Target, an Ecp2 effector protein domain-containing protein from sordariomyceta: MQFWALLTAVMATVVSAFPLEAAEDTGVTFYEHVNFAGYHYTIPSINRCWPMPQTISQKVSSVRFSRSGVSCAVFRNRSCLPPVLYAGIRETIRDLHLIGIGDEVGSVFCSGINRDDALNEEWLDGWL

Starting minibinder: DIEKLYLLMSEPYKNGEEIFIFLLISKKGNNYLKVKAKSIDEAIEKVKKKFKGRIEDTYEDVKAWYEKQKKKQ

The predicted pose of the binder on its target:
């Protein structure tokens, strides 16, 4: 029976399928142009720093939230280092120039708020 | 030991609590810390209890920044 090799290949495929954690729907999408136009980037997960893709870095003009329970801080640098450009974005904004940060975003850090999944992550003092 | 502490954001949570996201700069490197607390003072106390190398000026700057952000909202 030569199925041992097939079992190994299936196991490798299953491991590759675990990027579903990276496919978590954060519901936060940044857009190049106002009104959700142009190139866009949905952040892969919360609780981490995400630099904007170079195609939209410091061109971001709108952001869409497709669900509640997420709040974001944005930064001009690409490493989520102070100073914070704006904190507490938690809803769709069709034109970031209206709050004075159009074309300035280089990175983002989002956190879950008022979500059951966030409660399962014990919000303890510790390194992220 | 902590060399510098920044508060990046805080958001309302349930039951009068807030979620505080700190950036910690240390000799070991930089990292993020989530703290659930009912006030900035409680959040800072949790940080003080957890980490050595307390820098009192840093904690006062954090509190001042938090209060500035609350006025903007």
């Amino acid at each position: 029976m030569q199925f041992w090799a097939l079992l190994t290949a299936v196991m490798a495929t299953v491991v590759s399928a675990f990027p579903l954690e990276a496919a978590e729907d954060t519901g936060v999408t940044f857009y190049e142009h106002v009104n959700f136009a142009g190139y866009h980037y949905t952040i892969p997960s919360i609780n981490r720093c995400w630099p904007m893709p170079q195609t939209i870095s410091q061109k971001v003009s709108s952001v869409r939230f497709s669900r509640s329970g997420v709040s974001c801080a944005v930064f001009r640098n690409r490493s989520c280092l102070p100073p914070v450009l704006y904190a507490g974005i938690r809803e769709t904004i069709r034109d970031l120039h209206l709050i004075g940060i159009g074309d300035e975003v280089g990175s983002v850090f989002c956190s879950g708020i008022n979500r059951d999944d966030a409660l399962n992550e014990e919000w303890l003092d510790g390194w992220l | 030991d902590i060399e510098k502490l920044y508060l990046l954001m805080s958001e309302p949570y349930k039951n009068g609590e807030e979620i505080f996201i700190f950036l910690l700069i240390s000799k070991k490197g930089n990292n993020y810390l989530k703290v659930k607390a009912k006030s900035i003072d409680e959040a800072i106390e949790k940080v003080k209890k957890k980490f050595k190398g307390r820098i009192e000026d840093t904690y006062e700057d954090v509190k001042a920044w938090y209060e500035k952000q609350k006025k903007k909202q």

All structures and binding effects here are predicted by computation, not measured in a laboratory.

## Trial 1

Problem: Binder Met9 rests against target Ser71, Cys72, Ala73 and Ser111. Binder Glu11 touches Ile113, hydrogen-bonds to Ser71 and forms a salt bridge with Arg90, while Lys50 makes no lasting contact. Is M9V with E11Y and K50A a predicted upgrade?

Solution: No, a large downgrade, with no reliable binding arrangement. Losing methionine's reach or glutamate's charge could be responsible.

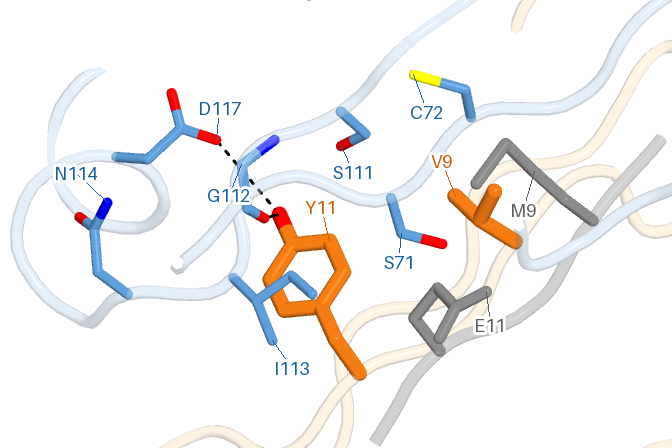
M9V and E11Y near target Ser71, Ser111 and Ile113, with old side chains gray, new ones orange and target residues blue. Each close-up shows one of several predicted models, with close polar atoms joined by dashes; the text counts only contacts that most of the models share.

## Trial 2

Problem: Binder Leu23 leans on target Pro82, Leu33 grazes Leu124, and Phe51 has no regular partner. Would L23W with L33W and F51L lose grip on the target?

Solution: Yes, its predicted grip loosens, and its placement becomes uncertain. The tryptophans may be too bulky, but no mutation is isolated.

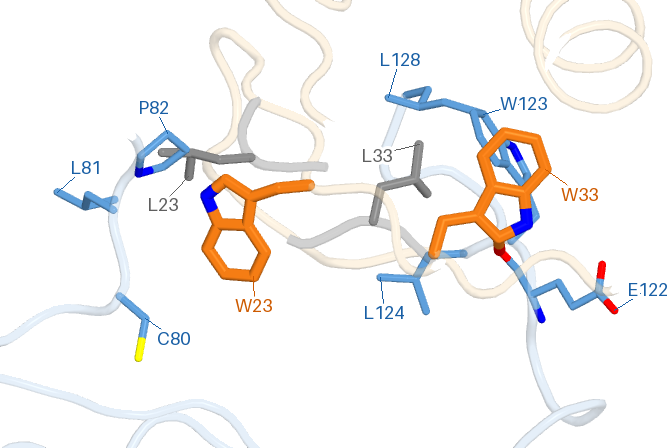
L23W and L33W near target Pro82, Trp123 and Leu124.

## Trial 3

Problem: Binder Leu8 meets target Phe75, Tyr32 touches Phe109 and hydrogen-bonds to the Cys80 backbone, and Ser26 lacks a stable contact. What is the predicted effect of L8M with S26Y and Y32L?

Solution: Negative, strongly so. No trustworthy pose emerges, perhaps because both of these hydrophobic contacts are reshaped at once.

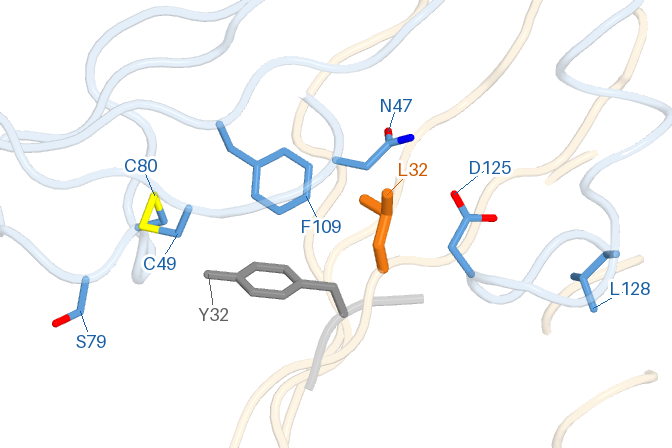
Y32L near target Cys80 and Phe109.

## Trial 4

Problem: Leu8, in the binder's first strand, sits against target Phe75. How does L8P stack up against the incumbent, still the starting design?

Solution: Far behind in predicted binding, with no dependable pose. Proline lacks leucine's reach and a backbone NH, so it probably disturbs both contact and strand.

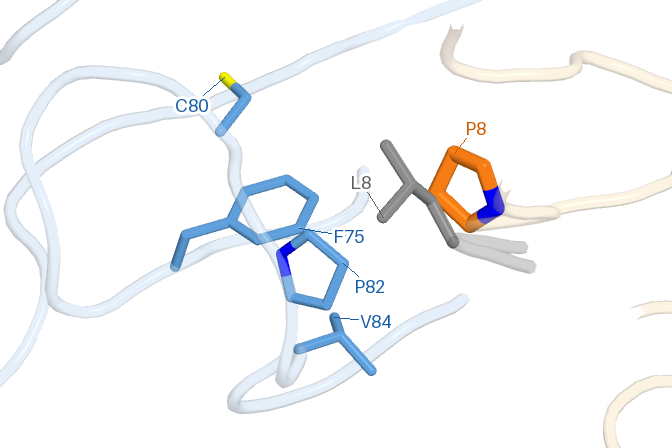
L8P near target Phe75, Pro82 and Val84.

## Trial 5

Problem: Asn31, in the binder's third strand, touches target Trp127. How is predicted binding affected by N31Y?

Solution: Positively, and this becomes the incumbent. Tyr31 lies against target Trp123 instead, where its ring plausibly offers better nonpolar contact than asparagine can.

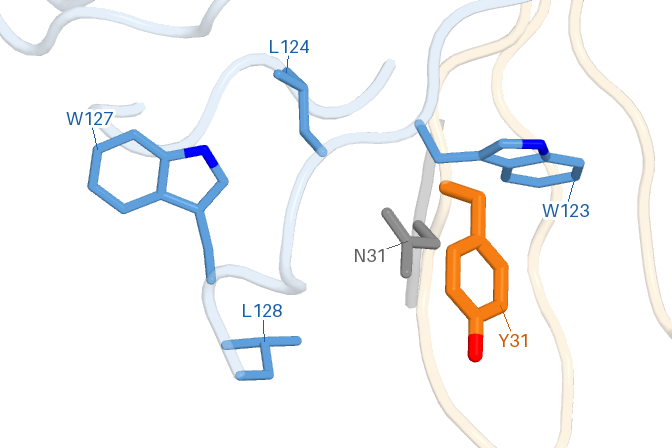
N31Y near target Trp123 and Trp127.

## Trial 6

Problem: Binder Asn30 only brushes target Leu81 and Gly126. Is N30F a predicted upgrade?

Solution: No, a downgrade. Phe30 settles against target Leu81 and Trp127 and forms a backbone hydrogen bond with the latter. These apparently favorable contacts do not explain the loss.

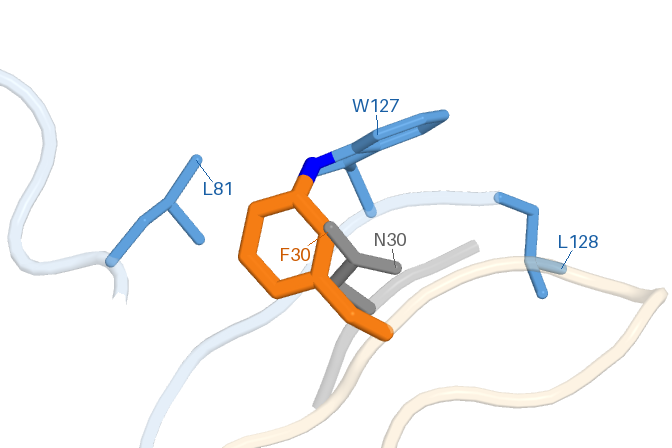
N30F near target Leu81 and Trp127.

## Trial 7

Problem: Binder Glu11 engages target Ser71, Arg90 and Ile113, Asn30 skims Leu81 and Gly126, and Tyr31 rests on Trp123. Would E11D with N30F and Y31G lose grip?

Solution: No, its predicted grip tightens, and all three mutations carry forward. Asp11 keeps glutamate's partners, Phe30 meets Leu81 and bonds to the Trp127 backbone, and Gly31 makes only glancing contacts. Binder Leu24 gains target Leu128, and Tyr32 gains contact and a backbone hydrogen bond with Asp125.

Glycine may let the backbones pair more closely, which could explain why Phe30 is tolerated here, but the credit belongs to the combination.

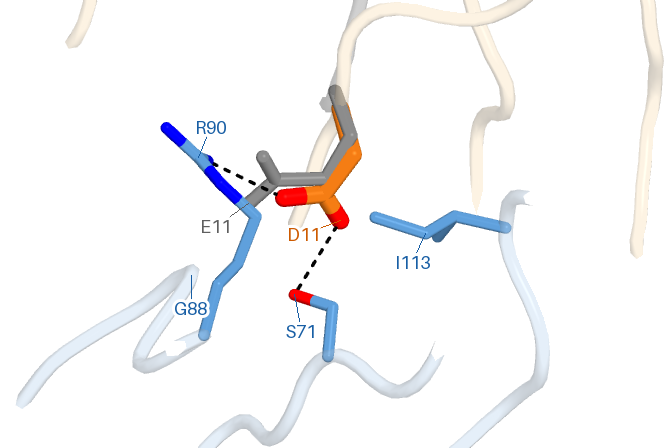
E11D near target Ser71, Arg90 and Ile113.

## Trial 8

Problem: Binder Tyr32 hydrogen-bonds to the target's Cys80 backbone, touches Phe109 and Asp125, and pairs backbones with Leu124 and Asp125. What is the predicted effect of Y32F?

Solution: Negative. Phe32 keeps those neighbors and the pairing, but has no hydroxyl to bond with Cys80. Binder Leu8 also loses target Val84, and Lys46 loses Glu121. The missing bond may matter in this setting.

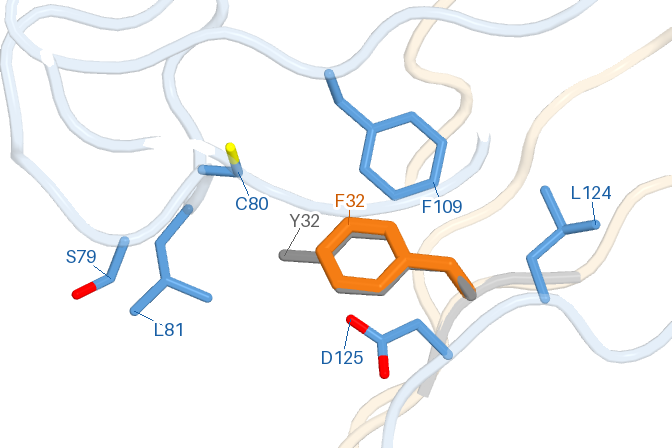
Y32F near target Cys80, Phe109 and Asp125.

## Trial 9

Problem: In the incumbent, Leu8 touches target Phe75 and Val84. How does L8G stack up?

Solution: Far behind in predicted binding, with no convincing pose. Glycine probably leaves this hydrophobic patch uncovered and loosens the binder's strand.

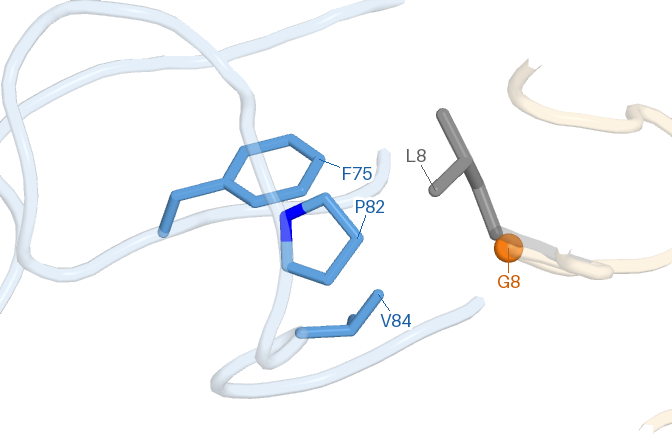
L8G laid onto the earlier design's pose, near target Phe75 and Val84.

## Trial 10

Problem: Leu23, in the binder's second strand, leans on target Pro82. How is predicted binding affected by L23F?

Solution: It isn't, really, so the incumbent stays. Phe23 keeps Pro82 and adds Leu81, while binder Ile21 loses target Phe109. Gain and loss may cancel.

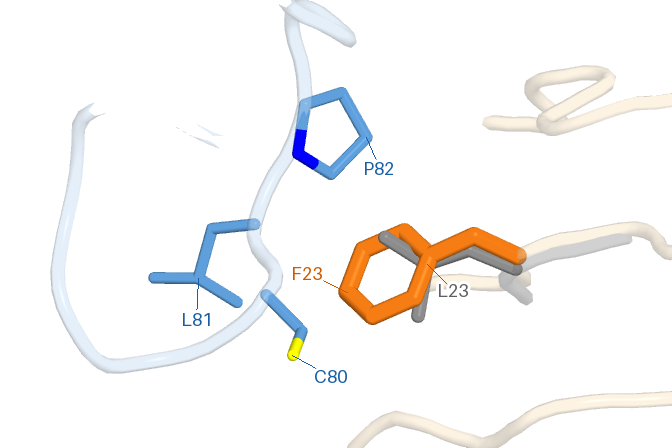
L23F near target Leu81 and Pro82.

## Trial 11

Problem: Binder Leu8 covers target Phe75 and Val84. Is L8M a predicted upgrade?

Solution: No, a large downgrade, although Met8 keeps both partners and adds Pro82. Binder Ile21 trades target Ser111 for Leu124, and both Leu24 and Phe51 lose Leu128. Together with the proline and glycine results, this suggests that leucine's branched shape seats the binder, and that hydrophobicity alone is insufficient.

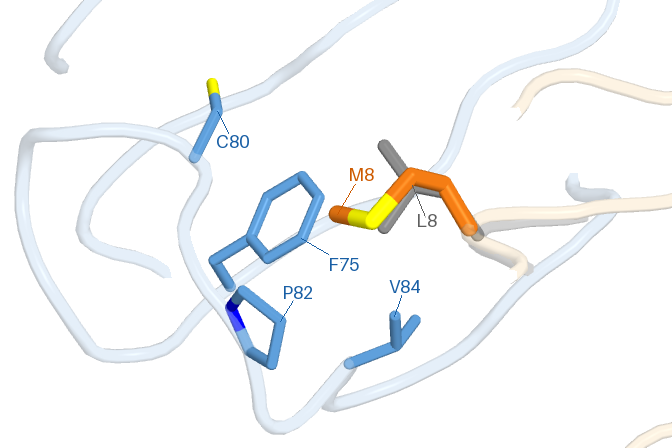
L8M near target Phe75, Pro82 and Val84.

## Trial 12

Problem: Binder Met9 spans target Ser71, Cys72, Ala73 and Ala87, while Gly31 lightly touches Trp123, Asp125, Gly126 and Leu128. Would M9Y with G31T lose grip?

Solution: Yes, its predicted grip loosens greatly. Tyr9 hydrogen-bonds to the backbones of Ser71 and Ser111 but leaves Cys72. Thr31 meets Trp123 and Leu128 and bonds to the Asp125 backbone. Binder Phe30 gains target Gly126, while Tyr13 loses Ile113. Either larger side chain might strain the fit, though the contacts do not settle it.

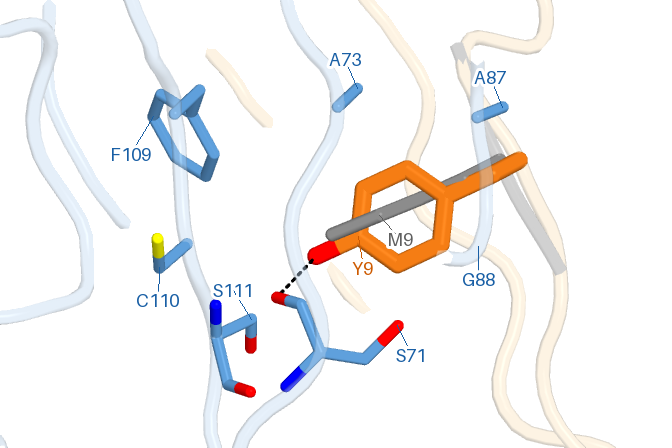
M9Y near target Ser71, Ala73 and Ser111.

## Trial 13

Problem: Trp65, in the binder's second helix, rests on target Val84. What is the predicted effect of W65E?

Solution: Positive, making this the incumbent. Glu65 scarcely reaches Val84. Binder Leu8 exchanges target Val84 for Phe109, Ile21 gains Leu124, Gln69 gains Ala87, and Lys46 loses Glu121. Removing the bulky ring may let the binder settle more favorably.

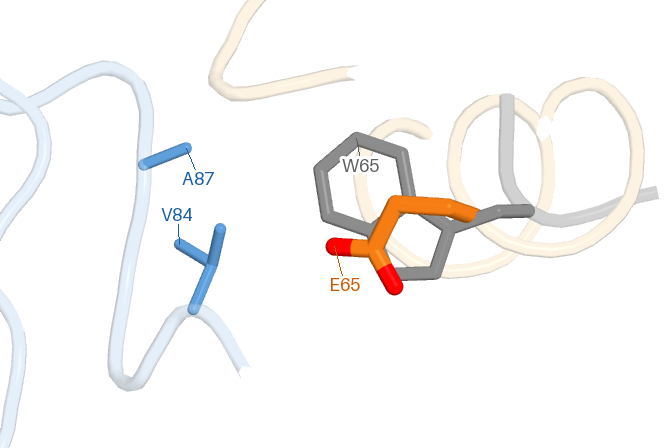
W65E near target Val84 and Ala87.

## Trial 14

Problem: Binder Tyr6 touches target Pro82, Leu24 grazes Trp123, and Leu33 lies against that same tryptophan. How does Y6W with L24H and L33K stack up against the incumbent?

Solution: Behind it in predicted binding. Trp6 keeps Pro82, His24 finds no lasting partner, and Lys33 turns to a salt bridge with target Glu122, as does binder Lys50. Binder Met9 loses target Cys110, and the backbone bonds from Phe30 to Trp127 and Tyr32 to Asp125 disappear. Salt bridges seem a poor exchange for strand pairing and hydrophobic cover.

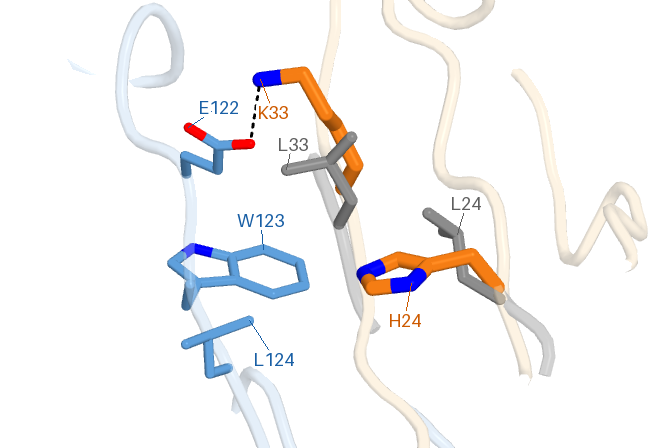
L33K and L24H near target Glu122 and Trp123.

## Trial 15

Problem: Binder Tyr32 still bonds to the target's Cys80 backbone, touches Phe109 and Asp125, and pairs with Leu124 and Asp125. Binder Tyr59, in the second helix, has no regular partner. How is predicted binding affected by Y32F with Y59K?

Solution: Positively, and both mutations carry forward. Phe32 again keeps its neighbors and pairing without the Cys80 bond, and Lys59 makes no lasting contact. Binder Lys28 gains target Leu128, Lys46 regains Glu121, Leu8 loses Phe109, and Lys36 shifts its hydrogen bond from the Asp117 backbone to that of Ala118.

Y32F alone scored lower earlier, so the hydroxyl's value seems to depend on context. Y59K, the inherited W65E or both could account for the reversal.

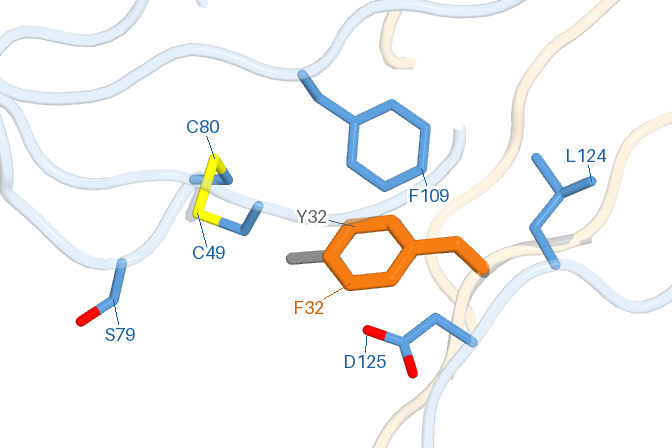
Y32F near target Cys80, Phe109 and Leu124.

## Trial 16

Problem: Binder Met9 contacts target Ser71, Cys72, Ala73, Ala87 and Cys110. Binder Ile21 touches Phe109, Ser111 and Leu124, while Asp61 has no stable partner. Is M9Y with I21L and D61K a predicted upgrade?

Solution: No, a large downgrade. Tyr9 hydrogen-bonds to Ser111 and the Ser71 backbone and reaches Gly88, but leaves Ala87 and both cysteines. Leu21 retains only Phe109, and Lys61 finds no partner. Binder Ser10 and Tyr13 gain hydrogen bonds, yet Asp11 loses its bond to target Ser71 and Lys46 loses Glu121. Poorer packing is a plausible cause, though no single mutation can be blamed.

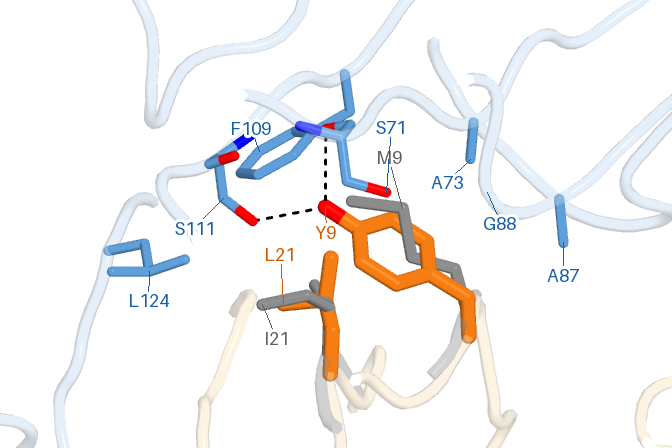
M9Y and I21L near target Ser71, Phe109 and Ser111.

## What the target wants

The best design comes from trial 15 and carries E11D, N30F, N31G, Y32F, Y59K and W65E. It is predicted to bind far better than the start, with a confidently modelled interface.

Final sequence: DIEKLYLLMSDPYKNGEEIFIFLLISKKGFGFLKVKAKSIDEAIEKVKKKFKGRIEDTKEDVKAEYEKQKKKQ

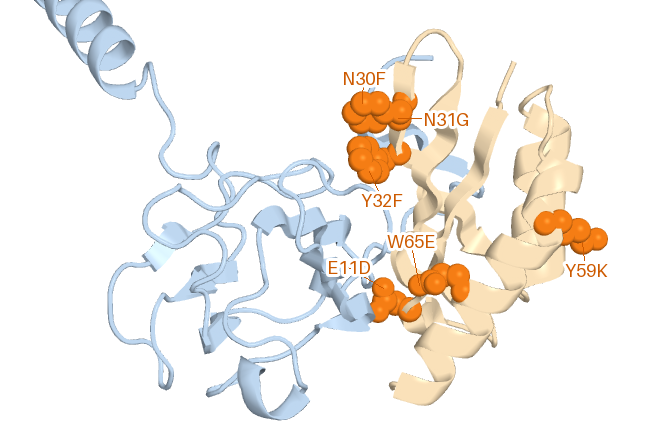
The whole final complex, with the target pale blue, the binder pale orange and side chains that differ from the start as orange spheres.

The predictions favor a binder whose strands present well-fitted hydrophobic side chains: Leu8 against target Phe75, Met9 across Ser71 to Ala73, and Ile21 against Phe109 and Leu124. Binder position 23 accepts leucine or phenylalanine beside target Pro82, and an acidic residue at 11 suits Ser71 and Arg90.

They also favor backbone pairing from binder residues 30, 32, 34 and 36 to the target's stretch from Asn120 to Trp127. This goes with glycine at 31 beside Phe30, an aromatic ring at 32 against target Phe109, and Leu33 against Trp123. At binder position 65, glutamate is preferred to tryptophan.

Above all, the predictions argue against replacing Leu8. With less certainty, since these mutations come only in combinations, they also discourage replacing Met9 or gaining salt bridges at the expense of backbone pairing.